Q: What are we starting from, and how does it sit?

A: A 126-residue nanobody, numbered sequentially along its chain, for which no reliable placement on the target, a bacterial host attachment protein, emerges. All structures and binding effects here come from prediction, not laboratory measurement.

Q: Take this as the target: MSRTLIVITDGAHARFFLHEGPGMGLKPLSAEEMNADVPAGRDIMADRPGRSFSSVSEGRSAMEPKSDPRELVEKAFVSSVLERAEKLFAGQDAARIVIAADPGSLGEIRKALPHGLKDKLTATLDKDLTKIPVKDLPKHFEGVLAV

And this as the first parent sequence: QVQLQESGGGLVAAGGSLRLSCAASGNTISGRAMGWYRQAPGKERELVASIFDEDFINYADSVKGRFTISRDNAKNTVYLAMASLKPEDTAVYYCAAAKSTSITFYNMNNPPNLYWGQGTQVTVSS

The two are predicted to dock like this:
């Protein structure tokens, strides 16, 4: 019986599932879900009368594209998701991994993918499925898994 | 719609080299996962190599170190450079393209949702 670890993320939320065999659907690993803390950016940015975050935006324009603070947070979150995915892959004795994420997160995932997972990655899906109810998730994977 | 046409196959002696080309038309291959598959007589079609970009390339174990996949998006073409060819590499080689940019990598035999080329024969003589 071959198990597939499924990772669904959008750069701020991550959900993990196991596909344990043909017709078995997706088993949630609910205790492993991750959510990035949203920075108090409104207290730093546009809600301040002094336009302090406009200065960051202006600095961002001068420093584009490498140092966008939002990108750094998303990059760190993606790294954390992949670290958890690697531990779950081993701990659940999975044989394959499938990742679904928005385009930006997939870009970071491909750059940060641990060596031990590269050969096990069966597919990536360029879809943000983080808000899809569990009952509706299997149809999104029909082209990849025998759900 | 993407139409795929393979070329560069033929007869080659063991130890020799060939370079396969896959010209795409009808739409761009930019942003699509691309792959080469092969099917020997009496066997299932198998993935040989796949590429999304320069940092995300995969090879079957049987061809690692001997085959190199590459793409040239400006020419809308994918290549398979084959070196140190063996008689067991004899097969029809097929180019494939993902139908959707939502699916960027496959590592499995006979996956759904691919555009397929017509195939080109590679024969390696002993």
């Amino acid at each position: 019986m071959s198990r597939t670890l499924i990772v669904i993320t959008d750069g701020a939320h991550a959900r993990f599932f196991l596909h344990e065999g043909p017709g078995m659907g997706l088993k949630p690993l609910s205790a492993e879900e991750m959510n990035a803390d949203v920075p108090a950016g409104r207290d730093i940015m546009a809600d301040r009368p002094g336009r302090s975050f406009s200065s960051v935006s202006e600095g961002r324009s001068a420093m584009e594209p490498k140092s966008d603070p939002r990108e750094l947070v998303e990059k760190a979150f993606v790294s954390s998701v992949l670290e958890r995915a690697e531990k779950l892959f081993a701990g659940q004795d999975a044989a394959r991994i499938v990742i679904a994420a928005d385009p930006g997160s997939l870009g970071e995932i491909r750059k940060a993918l641990p060596h031990g997972l590269k050969d096990k990655l069966t597919a990536t899906l360029d879809k943000d499925l983080t808000k899809i109810p569990v009952k509706d998730l299997p149809k999104h994977f029909e082209g990849v898994l025998a759900v | 719609q993407v139409q795929l046409q393979e070329s560069g196959g033929g007869l080659v002696a063991a130890g020799g080299s060939l370079r396969l080309s896959c010209a795409a038309s009808g739409n761009t291959i930019s942003g699509r996962a691309m792959g080469w598959y092969r099917q020997a007589p009496g066997k299932e079609r198998e993935l040989v190599a796949s590429i999304f970009d320069e940092d995300f390339i995969n090879y079957a174990d049987s061809v690692k170190g001997r085959f190199t996949i590459s793409r040239d998006n400006a020419k809308n073409t994918v290549y398979l450079a084959m070196a140190s060819l063996k008689p067991e590499d004899t097969a029809v080689y097929y180019c494939a393209a993902a139908k959707s940019t939502s699916i960027t990598f496959y590592n499995m035999n006979n996956p759904p949702n691919l555009y397929w080329g017509q195939g080109t024969q590679v024969t390696v003589s002993s």

Would S102R with T104D, both in CDR3 and without established contacts, likely compromise the binder's hold?

A: Yes, likely so. The charged mutant also lacks a settled position, so contacts offer no explanation. The parent stays.

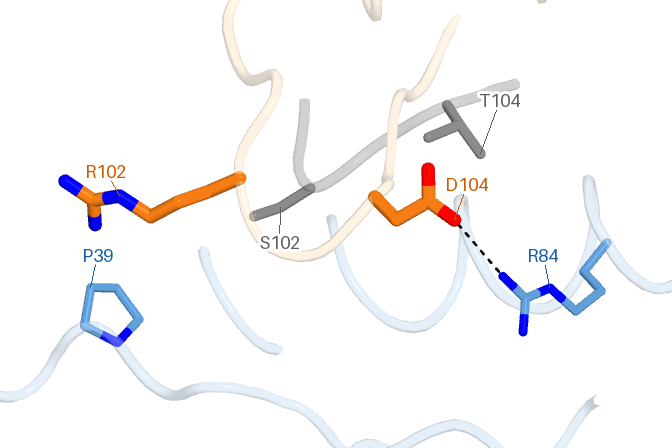
S102R and T104D near target Pro39 and Arg84, with the old binder overlaid on the new pose, old side chains gray, new ones orange and target residues blue. The close-ups each come from a single predicted structure, whose polar contacts are dashed; some don't hold up in repeat predictions, and the text doesn't count them.

Q: CDR3's Pro111 has no defined partner either. What's the binding outcome of P111V?

A: A large predicted improvement, making this the parent sequence. Val111 has no lasting contact, but CDR3 now lies along a target strand, pairing backbone to backbone. Removing proline's constraint may let the loop take that shape.

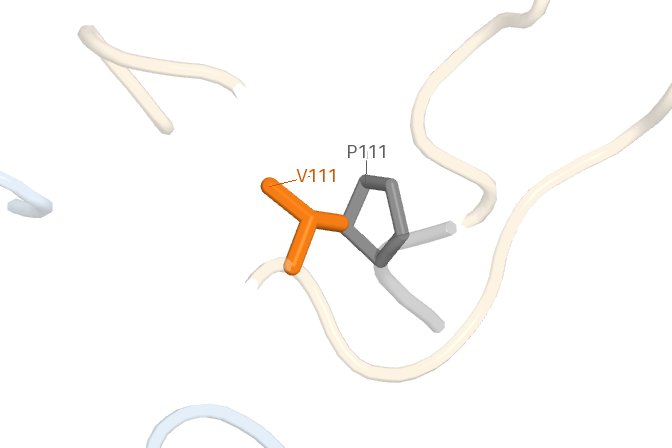
P111V, with no target residue close enough to draw.

Q: Binder Thr104 pairs backbones with target Thr124. Binder Tyr106 pairs with target Thr122, lies against Leu121 through Thr124, and hydrogen-bonds to Arg110 and Thr124. How would T104Y with Y106H fare?

A: Likely far worse than the parent, which stays. Backbone pairing persists and binder Asn110 reaches target Thr122, but His106 misses target Arg110. That loss may matter, though T104Y could contribute.

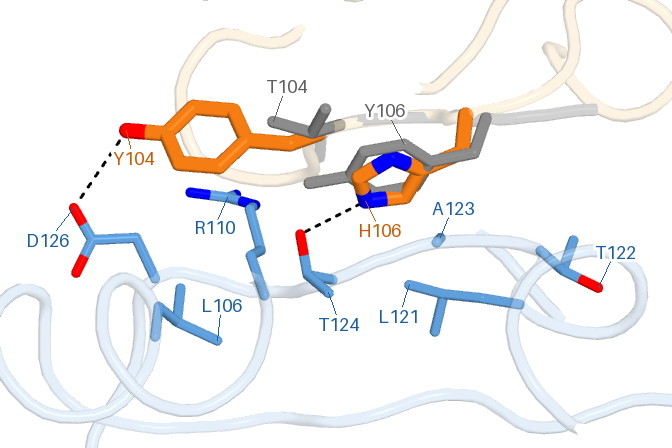
T104Y and Y106H with target Arg110 and Leu121 through Thr124.

Q: Is Y106F alone, removing that tyrosine's hydroxyl, expected to enhance or reduce affinity?

A: It is expected to reduce it sharply, and is dropped. Phe106 keeps the packing and backbone pairing but loses the side-chain hydrogen bonding to target Arg110 and Thr124. The ring alone appears insufficient.

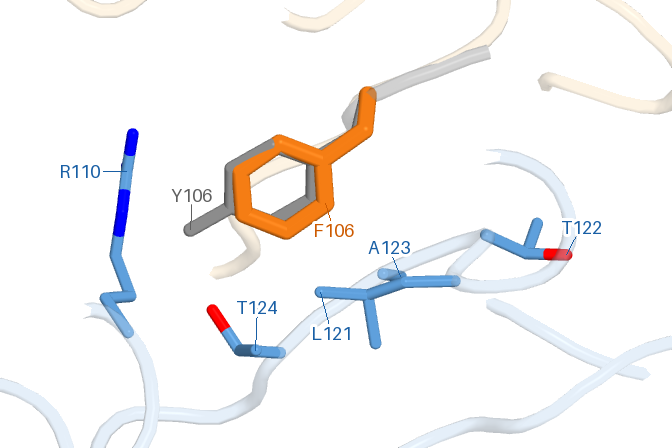
Y106F with target Arg110 and Leu121 through Thr124.

Q: In CDR3, Ala98 makes no regular contact, while Phe105 rests on target Ala123 and Val144. Does binding survive A98P with F105Y?

A: Yes, it is predicted to improve, and both carry forward. Tyr105 touches target Gly143 and hydrogen-bonds to its backbone. Binder Ser102 gains backbone pairing with target Asp126, while binder Ile103 leaves target Leu125. Pro98 remains off the interface. The new hydroxyl or a stiffer loop base could be responsible.

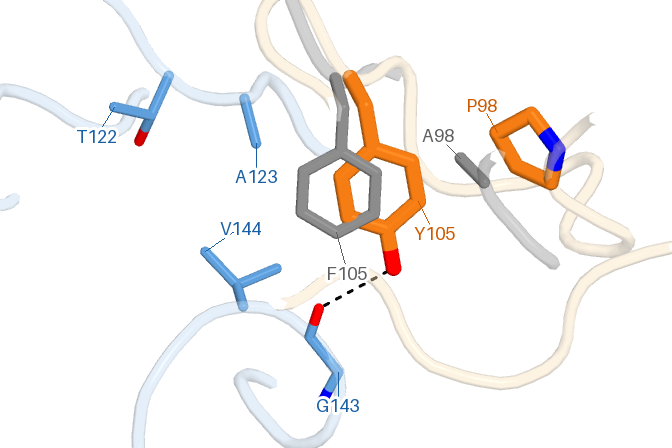
A98P and F105Y with target Ala123, Gly143 and Val144.

Q: CDR3's Pro112 sits against target Gly143. Does P112L weaken binding?

A: Yes, in the prediction, so proline stays. Leu112 retains that contact and even adds a backbone hydrogen bond to Gly143. Perhaps proline's rigidity is worth more here.

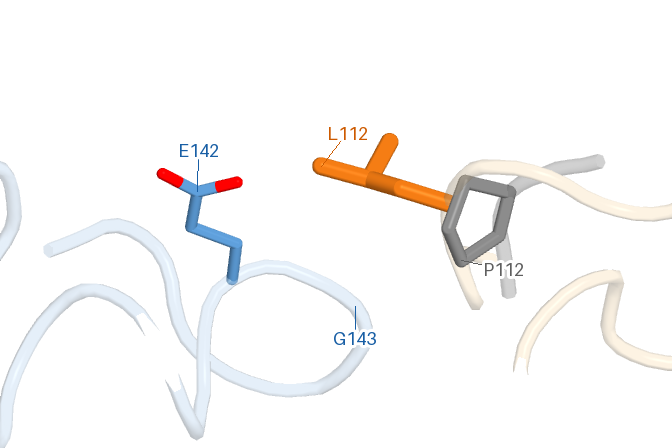
P112L with target Glu142 and Gly143.

Q: Would P112L together with Y106T, replacing the tyrosine that reaches target Arg110, compromise the hold?

A: Very likely, and severely; the pair is discarded. The binder no longer settles in place. Threonine probably cannot match tyrosine's reach, but P112L was already unfavorable.

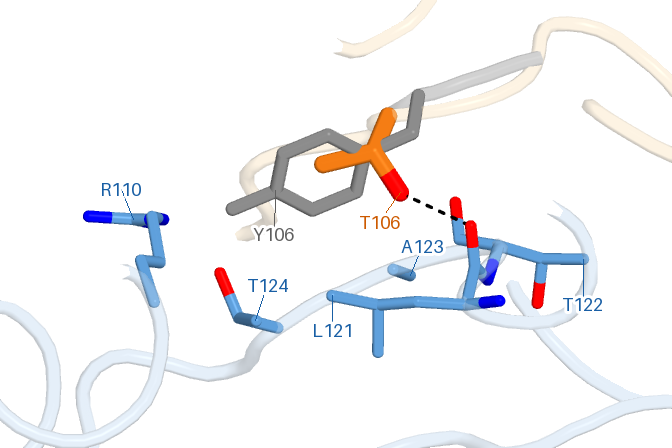
Y106T with target Arg110 and Leu121 through Thr124.

Q: What's the outcome of S102A with Y106V, changing binder residues paired with target Asp126 and Thr122?

A: A large predicted reduction, with no dependable placement, so the parent stands. Valine lacks both ring and hydroxyl, a plausible cause, although alanine's share is unknown.

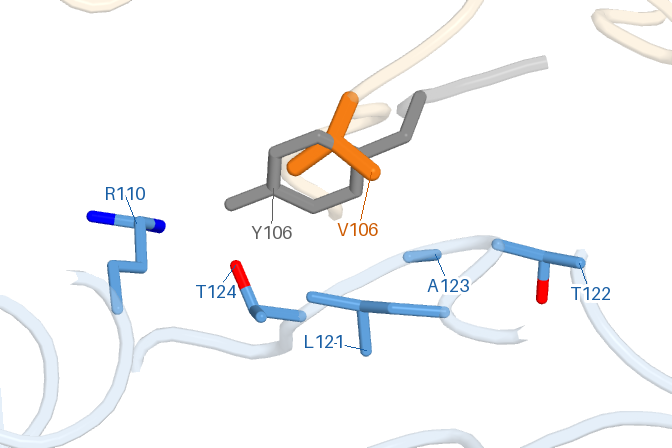
Y106V with target Arg110 and Leu121 through Thr124.

Q: CDR1's Ala33 has no consistent target contact. How would a binder carrying A33P fare?

A: Likely better, and it becomes the parent sequence. Pro33 also stays clear of the target, but CDR2's Phe52 now leans on target Arg110. The proline may help position the neighboring loop.

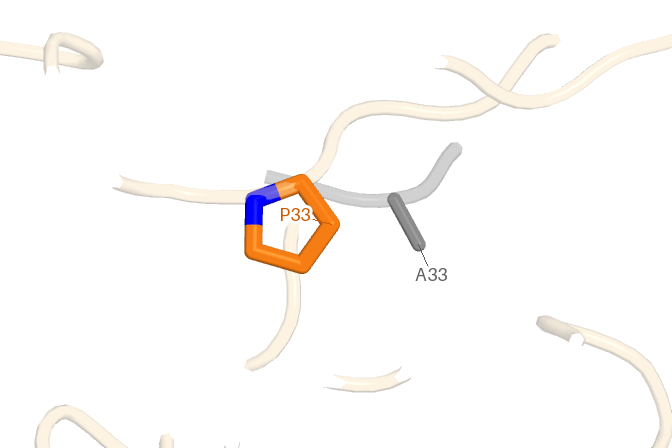
A33P, with no target residue within drawing range.

Q: Is P112S, at the binder proline touching target Gly143, expected to enhance or reduce affinity?

A: To reduce it greatly, so it is set aside. The predicted pose becomes uncertain. Like leucine, serine probably loosens the loop, and it offers less packing surface.

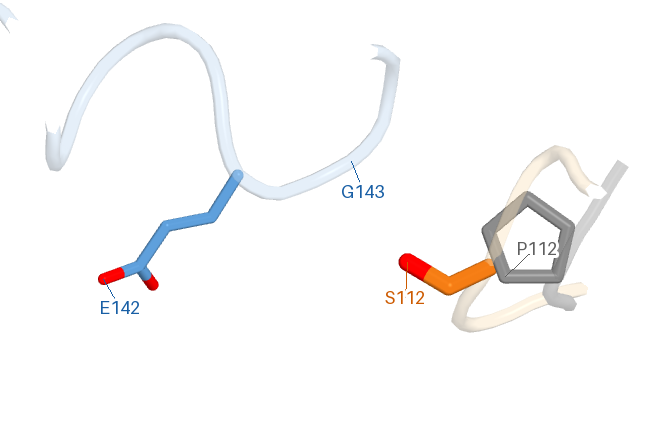
P112S with target Glu142 and Gly143.

Q: Binder Thr104 and Tyr105 hydrogen-bond to the backbones of target Thr124 and Gly143, respectively. Does binding survive T104S with Y105R?

A: No, it is predicted to weaken greatly, and neither is kept. No clear pose remains. Serine favors strands less than threonine, and arginine replaces a ring with a flexible, charged chain; either could be the cause.

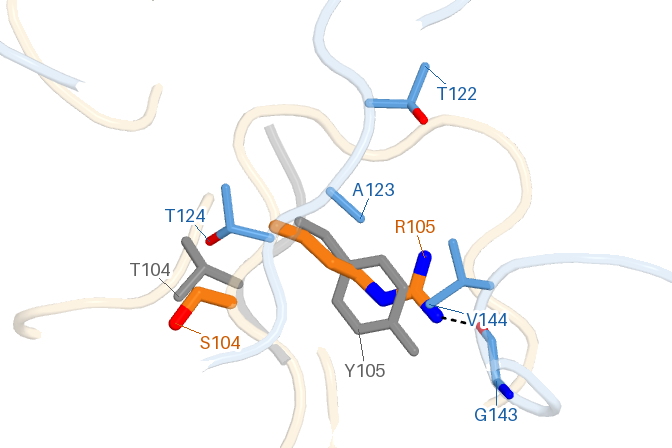
T104S and Y105R with target Thr124, Gly143 and Val144.

Q: CDR1's Gly31 has no stable contact. Does G31N weaken binding?

A: No, predicted binding looks unaffected, and the parent is retained. Asn31 finds no partner either, consistent with a position outside the interface.

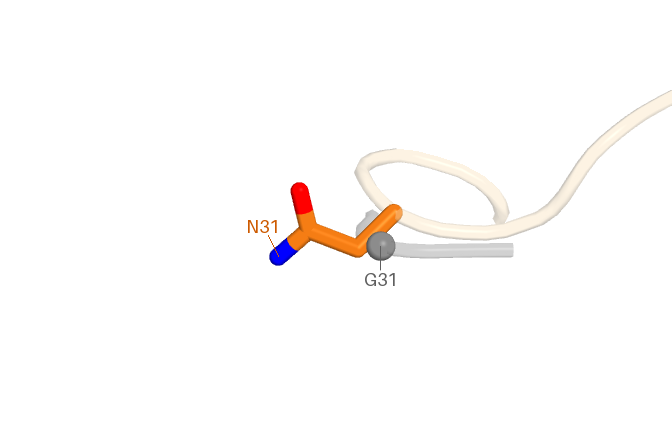
G31N, with no target residue near enough to show.

Q: Binder Ile103 nestles against target Val144. Would I103F compromise the hold?

A: Yes, likely by a wide margin, so isoleucine stays. Phe103 spreads across target Ala123, Leu125, Phe141, Gly143 and Val144, and new contacts include a salt bridge from binder Asp53 to target Arg110. However, binder Ser102 unpairs from target Asp126, and binder Phe52 and Tyr106 lose packing on target Arg110 and Thr122, respectively. The bulky ring may displace the strand.

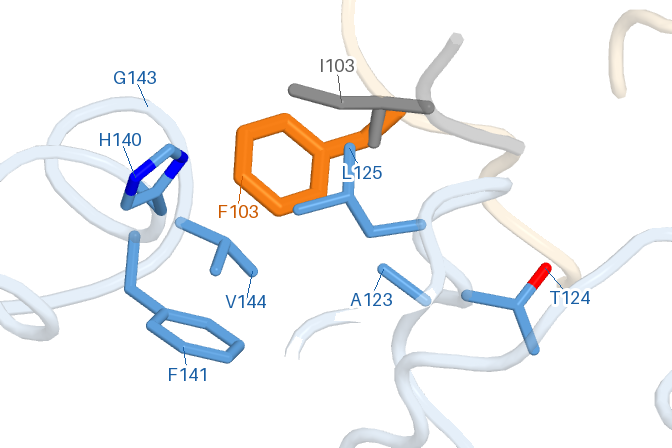
I103F with target Ala123, Leu125, Phe141 and Val144.

Q: Binder Ser102 pairs with target Asp126, and binder Asn107 just grazes target Thr122. What's the outcome of S102M with N107Y?

A: A steep predicted reduction, leaving the parent unchanged. The binder's position becomes unreliable. Larger side chains might crowd the ends of the paired segment, but their effects cannot be separated.

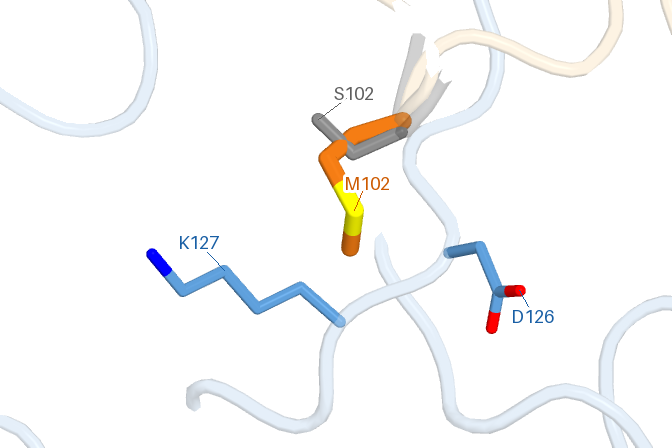
S102M with target Asp126 and Lys127.

Q: How would I103S with Y106V fare, replacing the binder side chains on target Val144 and Arg110?

A: Likely far worse, and the mutant is dropped. It has no convincing pose, plausibly because both mutations remove hydrophobic packing surface.

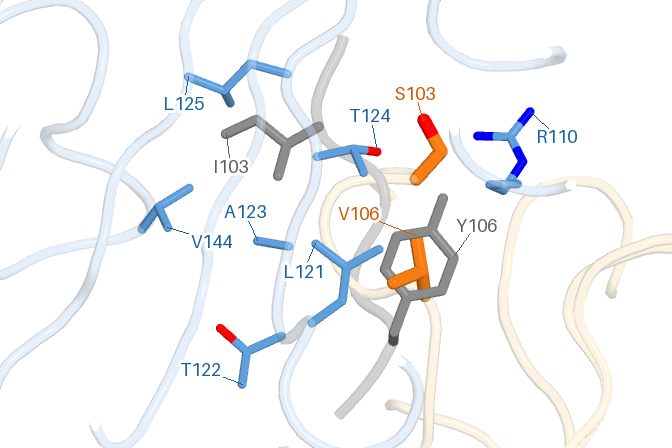
I103S and Y106V with target Arg110, Thr124, Leu125 and Val144.

Q: Neither Gly31 nor CDR2's Asn58 holds a target contact. Is G31N with N58K expected to enhance or reduce affinity?

A: It is expected to enhance it, and both enter the parent sequence. Lys58 hydrogen-bonds to the backbone of target Asp119, and binder Asn107 pairs backbones with target Thr122. Since G31N alone was neutral, lysine's longer reach probably explains the gain.

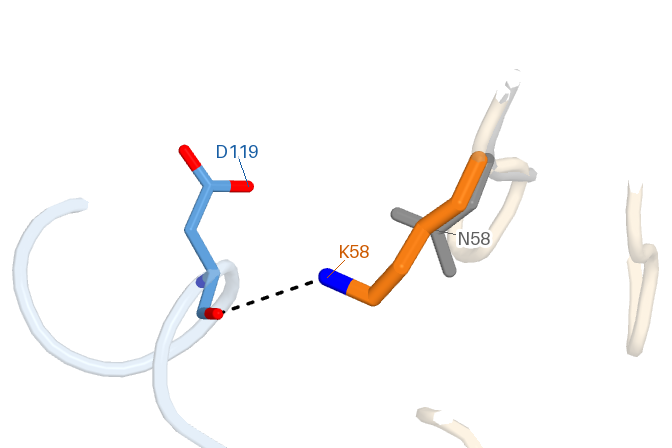
N58K with target Asp119.

Q: CDR2's Phe56 covers target Arg110, Leu113, Lys118 and Leu121, while binder Ile103 meets target Val144. Does binding survive F56M with I103T?

A: No, it is predicted to fall substantially, so the parent stays. Met56 retains only target Lys118, and Thr103 shifts to target Leu125. Binder Phe52 leaves target Arg110, and the new hydrogen bonds from binder Lys58 and Asn107 disappear. Losing the broad ring, the nonpolar isoleucine or both may loosen the interface.

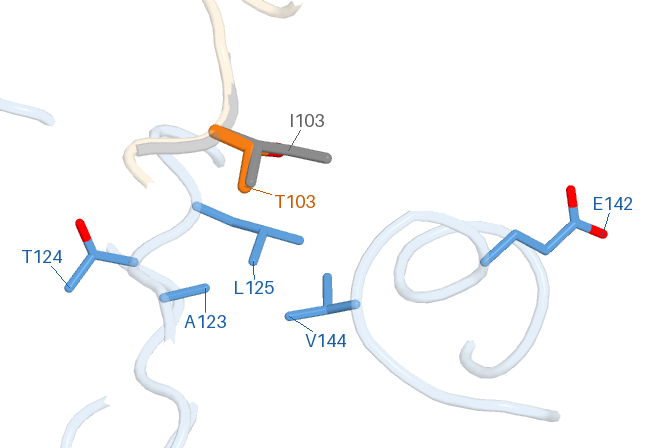
I103T with target Ala123, Leu125 and Val144.

Q: Does Y105L, replacing the binder tyrosine bonded to target Gly143's backbone, weaken binding?

A: Yes, markedly in the prediction, and it is not kept. Leu105 only brushes target Thr122, Ala123, Gly143 and Val144. It probably lacks the reach to pack well, and its side chain cannot hydrogen-bond.

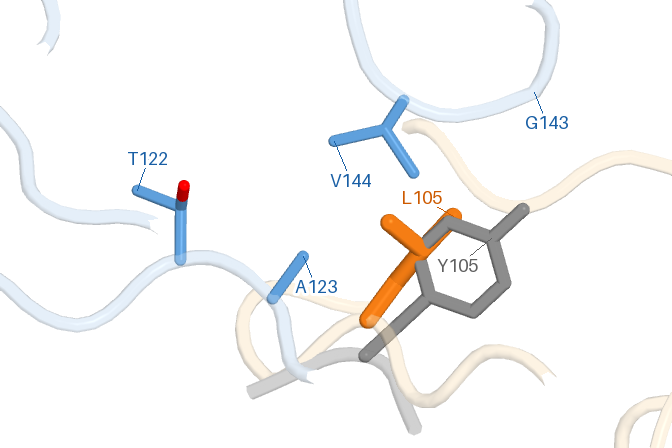
Y105L with target Thr122, Ala123, Gly143 and Val144.

Q: Which design is best overall?

A: The one carrying G31N, A33P, N58K, A98P, F105Y and P111V, predicted to bind far better than the start, with a well-defined interface: QVQLQESGGGLVAAGGSLRLSCAASGNTISNRPMGWYRQAPGKERELVASIFDEDFIKYADSVKGRFTISRDNAKNTVYLAMASLKPEDTAVYYCAAPKSTSITYYNMNNVPNLYWGQGTQVTVSS

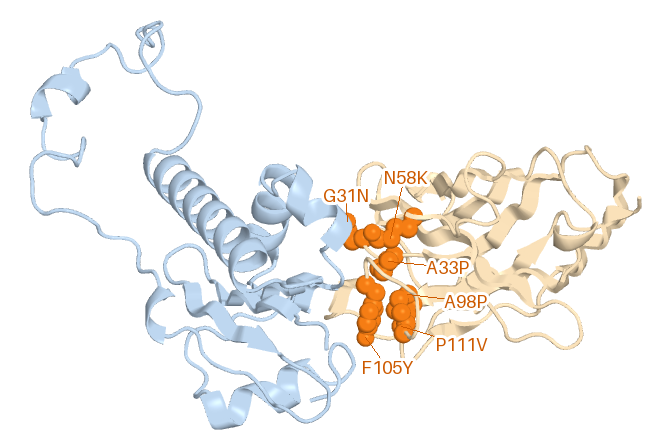
The final complex, with the target pale blue, the binder pale orange and side chains that differ from the start as orange spheres.

Q: What does this target want from a binder?

A: The predictions favor a CDR3 that lies alongside the target's strand, with binder residues 102, 104, 106 and 107 pairing backbones with target Asp126, Thr124 and Thr122. Binder position 106 wants tyrosine, for both packing and hydrogen bonding to target Arg110 and Thr124. Tyrosine also suits binder position 105, reaching target Gly143, while 103 prefers a medium, branched hydrophobic side chain against target Val144.

In CDR2, they favor aromatic Phe52 on target Arg110, Phe56 across the patch including target Leu113 and Leu121, and a long hydrogen-bond donor at 58 for the backbone of target Asp119. Loop shape seems to matter too, with proline favored at binder positions 33 and 112 but valine at 111.

They argue against removing the binder's Tyr105 or Tyr106, putting a bulky ring at 103, or replacing Pro112. Extra contacts do not guarantee better predicted binding, especially when backbone pairing is lost.